Side-chain swaps in a nanobody against a winged helix-turn-helix protein

The target was a winged helix-turn-helix domain-containing protein from Enterobacteriaceae: MDKKVILDCEKMTLSCDRESLRISESECNLLIAFHEGLFKKDDLIAWVWGRKGVVVSSASYYKLINQLRGSFEKVGLPPSAVLTRPKVGVMLSVSIES

The starting nanobody, numbered sequentially rather than by an antibody scheme, was: QVQLVESGGGLVQPGRSLRLSCAASGYDVNSYFNAWYRQAPGKQRELVASILRSGLTQYADSVKGRFTISRDNGKNTVYLQMNSLKPEDTAVYYCNVRSPDYWGQGTQVTVSS

Structure prediction before any mutation:
């Protein structure tokens, strides 16, 4: 089934089919990173939090990943749309239009 | 194999401009995520600006509107244009590439009356 997953970081919305949800700035930045082909934990952290100049814990990183899974669920995507690959990184199994 | 050489630093008065260059070899600046960091004495290294493969940019809040990151694929070089410089911008500026993580040796920028 072809689903259109739309990211609008100006409106900070994530949409799939007829479902639409406001998401956080961190979630928007994380999705941008995935769209740009970043998948390694350190690269994702650098893009999402780098401008704030803070040291980011593994707990904060994984909390954001889980938050994104929740947002995907709310727009009708399965939790498997965000794939964790141990020792590789985190990737999307769906395509995002922006 | 990957080498990054920063240049363009110096001593300037507040309100003036500098342009930093990061010449890359063994690495295509268009194929990876690039960044500029800076470190003032006694402080942690902080992100200044980054540019993704597509050209999308991000800036530290303290420099947004004053600094511009760019790249020139023909010269395989990443730039940082620094306008309206302030004493708080005084630091060693480092060019960085991600995946893999390589750093230049840094170039000193001093903003002082």
């Amino acid at each position: 089934m072809d689903k259109k997953v739309i990211l609008d970081c100006e409106k900070m919305t994530l949409s799939c089919d007829r479902e639409s949800l406001r998401i956080s700035e961190s979630e928007c930045n994380l999705l941008i990173a995935f769209h740009e082909g970043l998948f390694k934990k350190d690269d994702l952290i650098a893009w999402v939090w780098g401008r704030k100049g803070v040291v980011v814990s593994s707990a904060s990183y994984y909390k954001l990943i889980n938050q994104l899974r929740g947002s995907f669920e709310k727009v009708g995507l399965p939790p498997s749309a965000v794939l964790t690959r141990p020792k590789v990184g985190v990737m999307l199994s769906v395509s995002i239009e922006s | 194999q990957v080498q990054l050489v920063e240049s363009g630093g110096g001593l300037v008065q507040p309100g003036r401009s500098l342009r930093l260059s990061c010449a890359a070899s063994g690495y295509d600046v268009n194929s990876y995520f690039n960044a500029w960091y800076r470190q003032a004495p006694g402080k942690q290294r902080e992100l200044v600006a980054s540019i993704l493969r597509s050209g999308l940019t991000q800036y530290a809040d303290s420099v947004k509107g004053r600094f511009t990151i760019s790249r020139d694929n023909g010269k395989n070089t990443v730039y940082l244009q620094m306008n309206s410089l302030k004493p708080e911008d005084t630091a060693v500026y480092y060019c960085n590439v991600r995946s893999p993580d390589y750093w230049g040796q840094g170039t000193q920028v001093t903003v002082s009356s």

Every structure and outcome here was predicted by a model, and none was verified by measurement.

The first step made S31->N and R53->K, and the binder's predicted engagement with the target intensified. In CDR2, R53 had only grazed target E36, whereas K53 hydrogen-bonded to it through both backbone and side chain. Binder F33 also gained packing against target L38, and binder R98 against target A46. Position 31, in CDR1, made no steady contact either way, so the lysine seemed the likelier contributor, though neither swap was tested alone. Both entered the parent sequence, the best design so far.

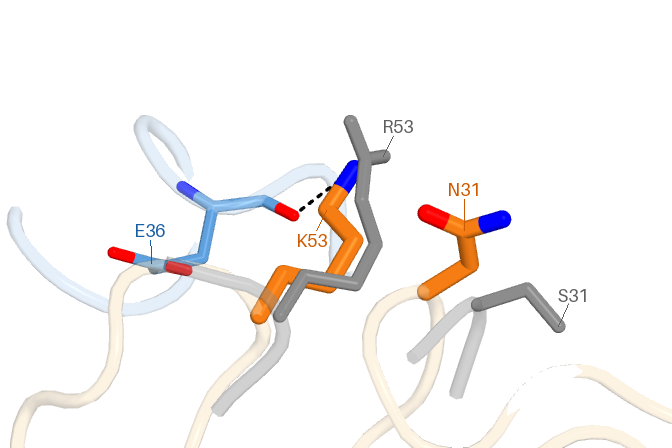
R53->K and S31->N are shown with target E36, with old side chains gray, new ones orange and target residues blue. Here and below, any dashes link polar atoms that lie close in one sampled model; some don't hold up in repeat predictions, and the text doesn't count them.

Once S54->A, Y59->W and R98->K were made, the binder was expected to grip more loosely than the parent sequence. Alanine lacked the hydroxyl that had bonded to target E36. In CDR3, lysine kept the positive charge but lost arginine's salt bridge to target D43 and its packing against target A46. Position 59 stayed at the fringe, and the swaps were dropped.

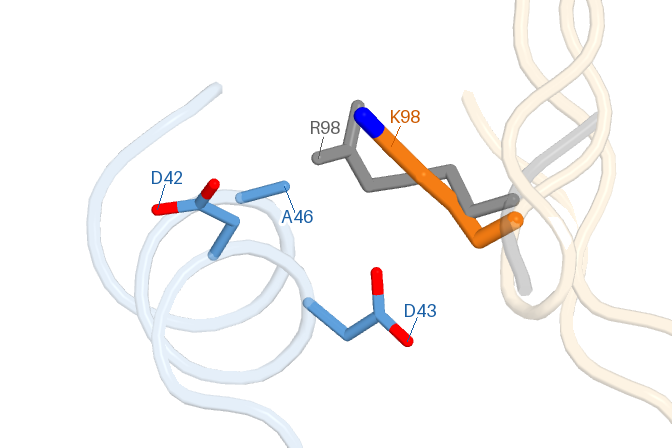
R98->K is shown with target D42, D43 and A46.

The short version for K53->S with R98->Y was much worse predicted binding. The swaps removed side chains that had bonded to the backbone of target E36 and paired with target D43. The model could not place this variant reliably, so what the replacements did was unknown.

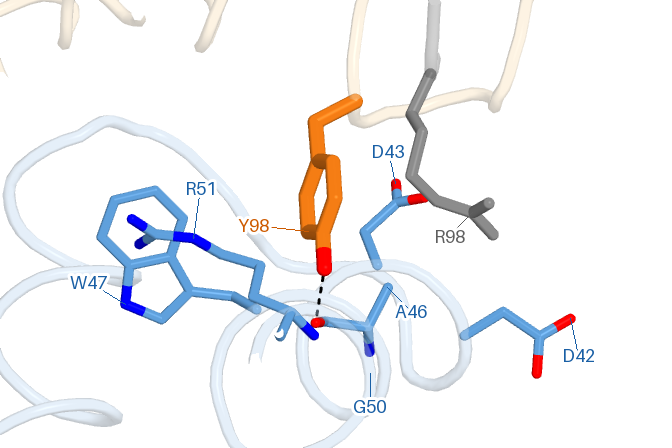
R98->Y is shown with target residues including D43, A46 and W47.

For S54->N with T57->M, both in CDR2, predicted affinity went sharply down. Asparagine kept serine's hydrogen bonding to target E36 and added packing, while position 57 still only brushed target W47. These contacts did not explain the drop.

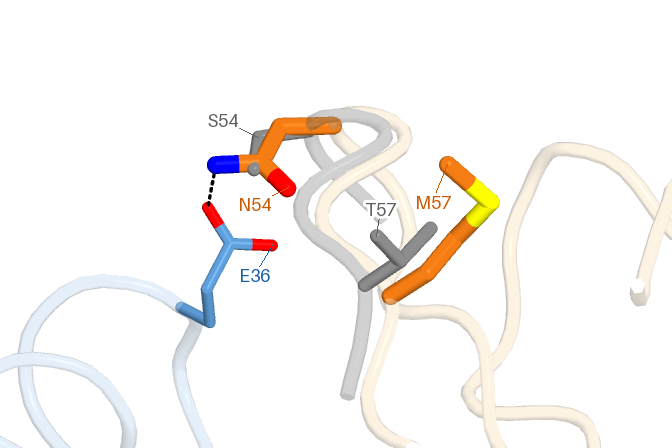
S54->N and T57->M are shown with target E36.

Carrying F33->P, L52->H and L56->Y, the binder was predicted to attach far less firmly. The original residues had all rested against target W47, with F33 in CDR1 also covering target L38 and A46. No dependable pose emerged, perhaps because this hydrophobic cluster was disrupted.

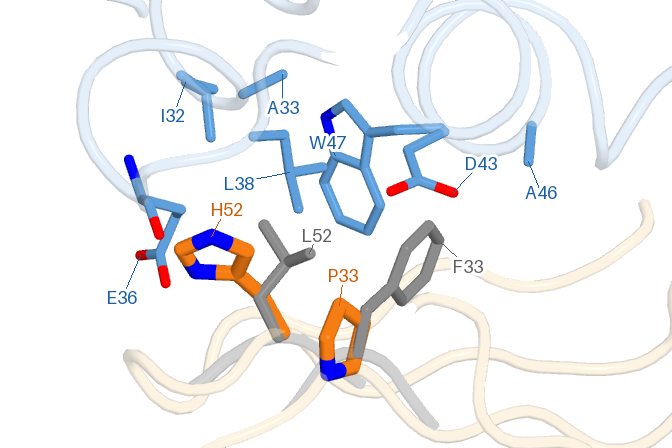
F33->P and L52->H are laid onto the earlier design's pose, with target E36, L38, A46 and W47.

With N34->M, R98->G and S99->G, modelled engagement strengthened. Position 98 gave up its salt bridge to target D43, but G99 bonded through its backbone to target K40 and D43, where serine had bonded only to D43. Binder F33 gained packing against target D43, binder L52 against target L38, and framework D61 added a backbone bond to target R51. Glycine's flexibility may have let CDR3 settle closer, although M34, without steady target contact, could have helped indirectly. All three joined the parent sequence.

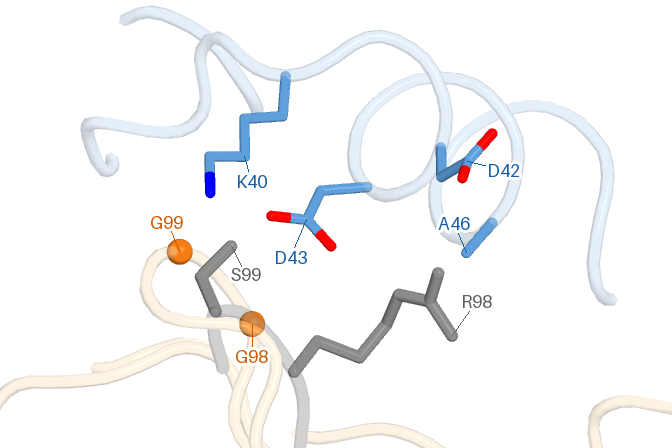
S99->G and R98->G are shown with target K40, D42, D43 and A46.

After S50->N, L56->T and G98->R, the computed grip was far looser. Arginine restored the salt bridge to target D43, and binder N50 and T56 leaned on target W47. However, binder L52 lost target L38, and the backbone of binder K53 lost its bond to target E36. The new contacts may have come at the cost of how CDR2 sat.

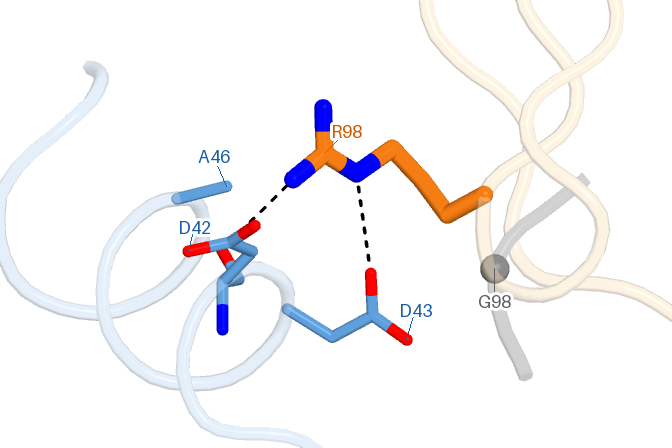
G98->R is shown with target D42, D43 and A46.

In short, L56->I with P100->D meant worse predicted binding. Isoleucine packed against target W47, which leucine only skimmed in the parent sequence, and position 100 remained barely in reach of target K40. The contacts gave no clear cause, though aspartate may have been unwelcome beside a loop segment holding the acidic target D43.

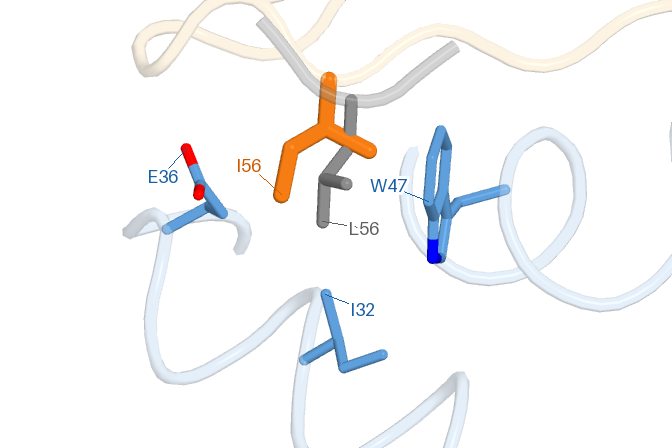
L56->I is shown with target I32, E36 and W47.

The step combining L52->V, S54->H and P100->R sent predicted affinity steeply down. The shorter valine no longer reached target L38, binder F33 came off target W47, and R100 found no steady partner. Histidine retained the bonding to target E36, so thinner hydrophobic packing was a plausible cause, though bulk at position 54 could also have mattered.

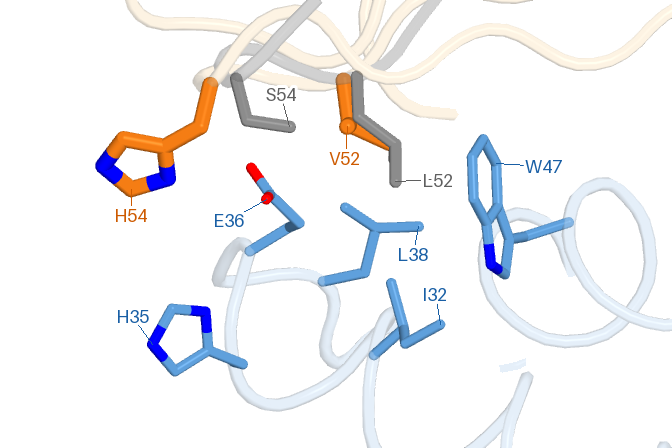
L52->V and S54->H are shown with target residues including E36, L38 and W47.

Bearing F33->W and T57->I, the binder was expected to attach less firmly. Tryptophan kept contact with target L38, D43 and A46 but lost target W47, and position 57 lost its faint touch there too. The larger ring apparently fitted this patch less well than phenylalanine.

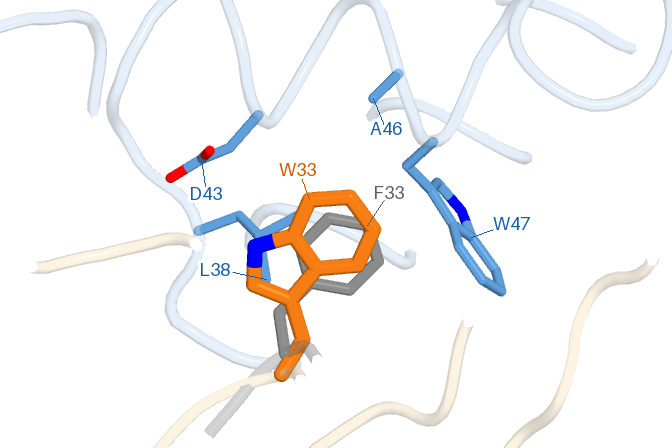
F33->W is shown with target L38, D43, A46 and W47.

In the F33->L, K53->S and Q58->L variant, predicted engagement faded greatly. The swaps removed the aromatic ring, the lysine lying against target E36, and a CDR2 amide that had bonded to the backbone of target W47, something a leucine side chain cannot do. The variant's placement was too uncertain to reveal new contacts.

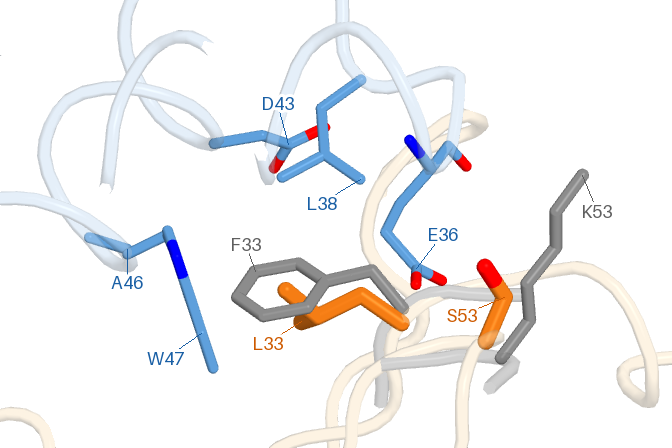
F33->L and K53->S are laid onto the earlier design's pose, with target E36, L38, D43 and W47.

Once L52->A and G98->D were in place, the modelled grip was much weaker. No convincing pose was found. Alanine was probably too short to cover target E36, L38 and W47 as leucine had, and aspartate may have been repelled by target D43.

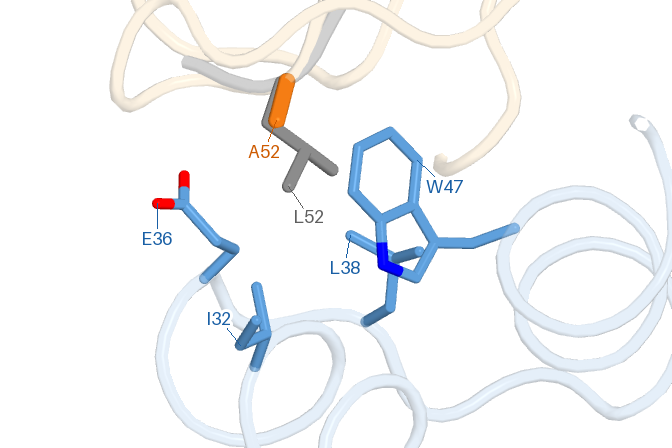
L52->A is laid onto the earlier design's pose, with target I32, E36, L38 and W47.

The upshot of Y32->K, L56->M and Y59->F was better predicted binding. Methionine packed against target I32 and W47, both of which leucine had only grazed, suggesting that a long, flexible, nonpolar chain suited the space between them. Binder position 32 still made no steady contact, and position 59 remained marginal to target R51. The contacts pointed to M56 without isolating it, and all three swaps were carried forward.

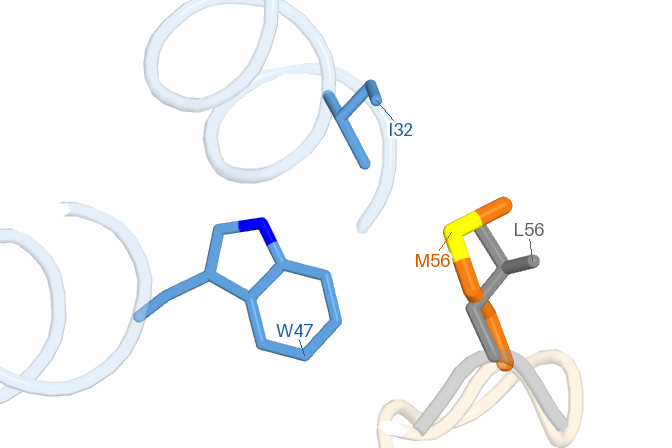
L56->M is shown with target I32 and W47.

With K53->R and F59->A, predicted affinity went up. Arginine kept the contacts with target E36 and added hydrogen bonds to the backbone of target H35 and E36, a job suited to its broad guanidinium group. Alanine, like phenylalanine, hardly met target R51. Arginine had done little in the starting design, so its value seemed to depend on its surroundings. Both swaps entered the parent sequence.

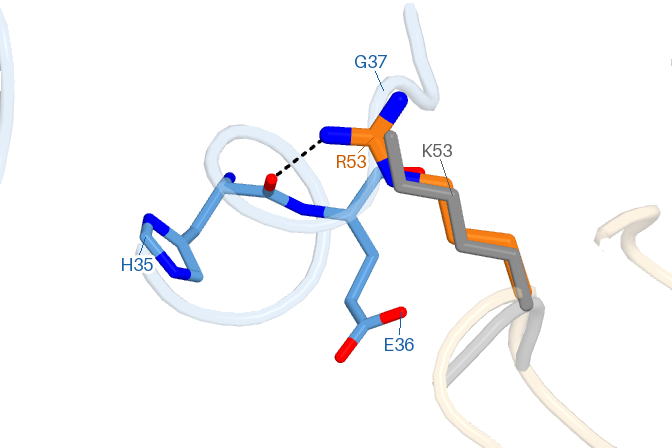
K53->R is shown with target H35, E36 and G37.

Carrying M56->L and P100->Q, the binder was computed to hold less firmly. Leucine kept target W47 but lost target I32, and binder F33 also slipped off target W47. Position 100 remained peripheral, which supported the idea that methionine's reach mattered.

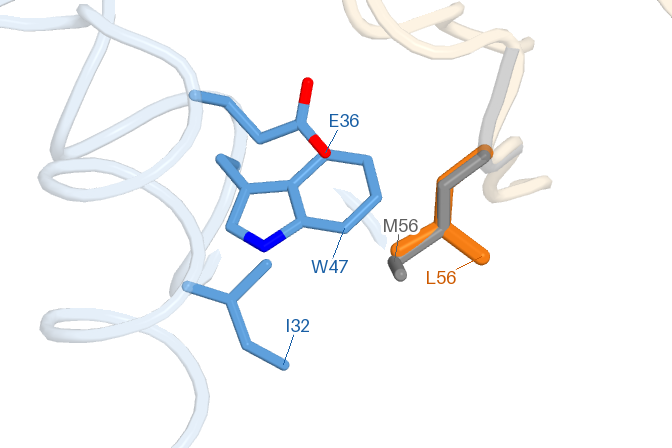
M56->L is shown with target I32, E36 and W47.

For F33->I with S50->G, predicted engagement fell away markedly. F33 had spanned target L38, D43, A46 and W47, while S50 had scarcely touched the target. Loss of the flat ring was the likelier cause, but there was no trustworthy pose to confirm it.

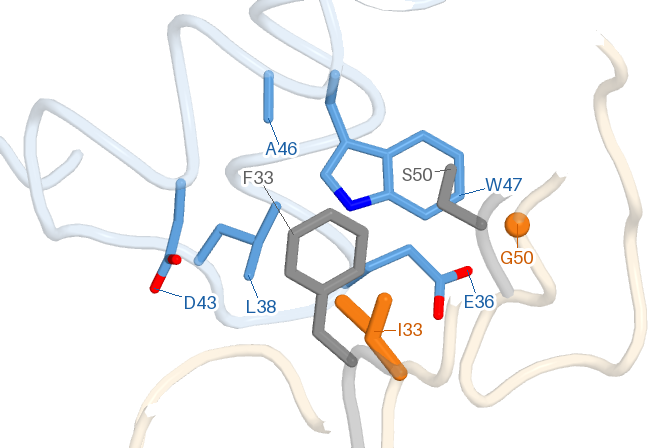
F33->I and S50->G are shown with target residues including L38, D43, A46 and W47.

Once F33->Y, L52->H and R53->H were made, the binder was expected to grip far more loosely. The model settled on no reliable arrangement. The swaps put polar groups into the hydrophobic cluster and removed arginine's reach to the target backbone, either of which could have hurt.

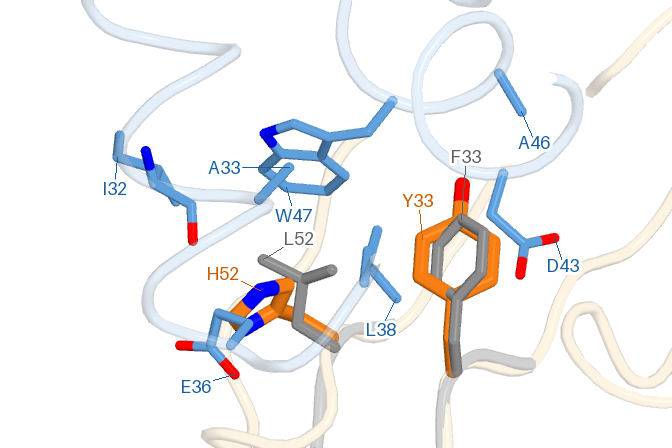
F33->Y and L52->H are laid onto the earlier design's pose, with target E36, L38, A46 and W47.

The best design overall was the parent sequence left by the K53->R and F59->A step, and it was predicted to bind far better than the start, with a confidently modelled interface. Its net swaps were S31->N, Y32->K, N34->M, L56->M, Y59->A, R98->G and S99->G, giving: QVQLVESGGGLVQPGRSLRLSCAASGYDVNNKFMAWYRQAPGKQRELVASILRSGMTQAADSVKGRFTISRDNGKNTVYLQMNSLKPEDTAVYYCNVGGPDYWGQGTQVTVSS

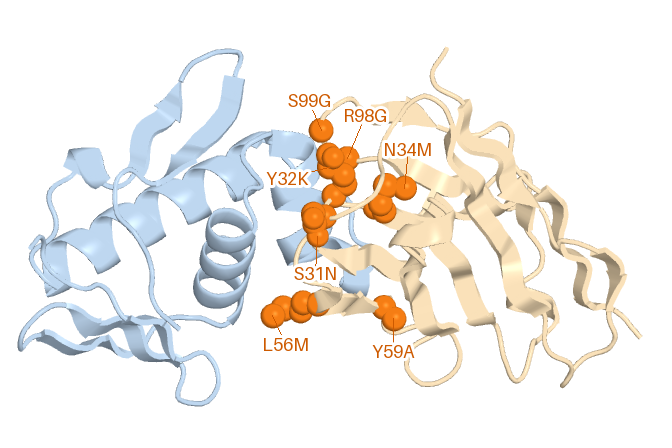
The final complex is shown with the target pale blue, the binder pale orange and side chains that differ from the start as orange spheres.

Because swaps always came in groups, preferences at single positions remained inferences. The predictions favored a hydrophobic cluster over target I32, L38, A46 and W47, built from phenylalanine at binder position 33, leucine at 52 and methionine at 56. Around it they favored polar anchors: a long basic residue at 53 and a small serine at 54 for target E36, glutamine at 58 for the backbone of target W47, and aspartate at 61 for target R51. In CDR3 they favored glycines at 98 and 99, with the backbone at 99 bonding to target K40 and D43.

The predictions went against designs that resized or added polarity to binder F33 or L52, shortened position 53, replaced S54 or P100, or put charge back at 98. An added salt bridge or packing contact was not enough by itself, and the favored designs gained contacts while keeping the cluster around target W47 intact.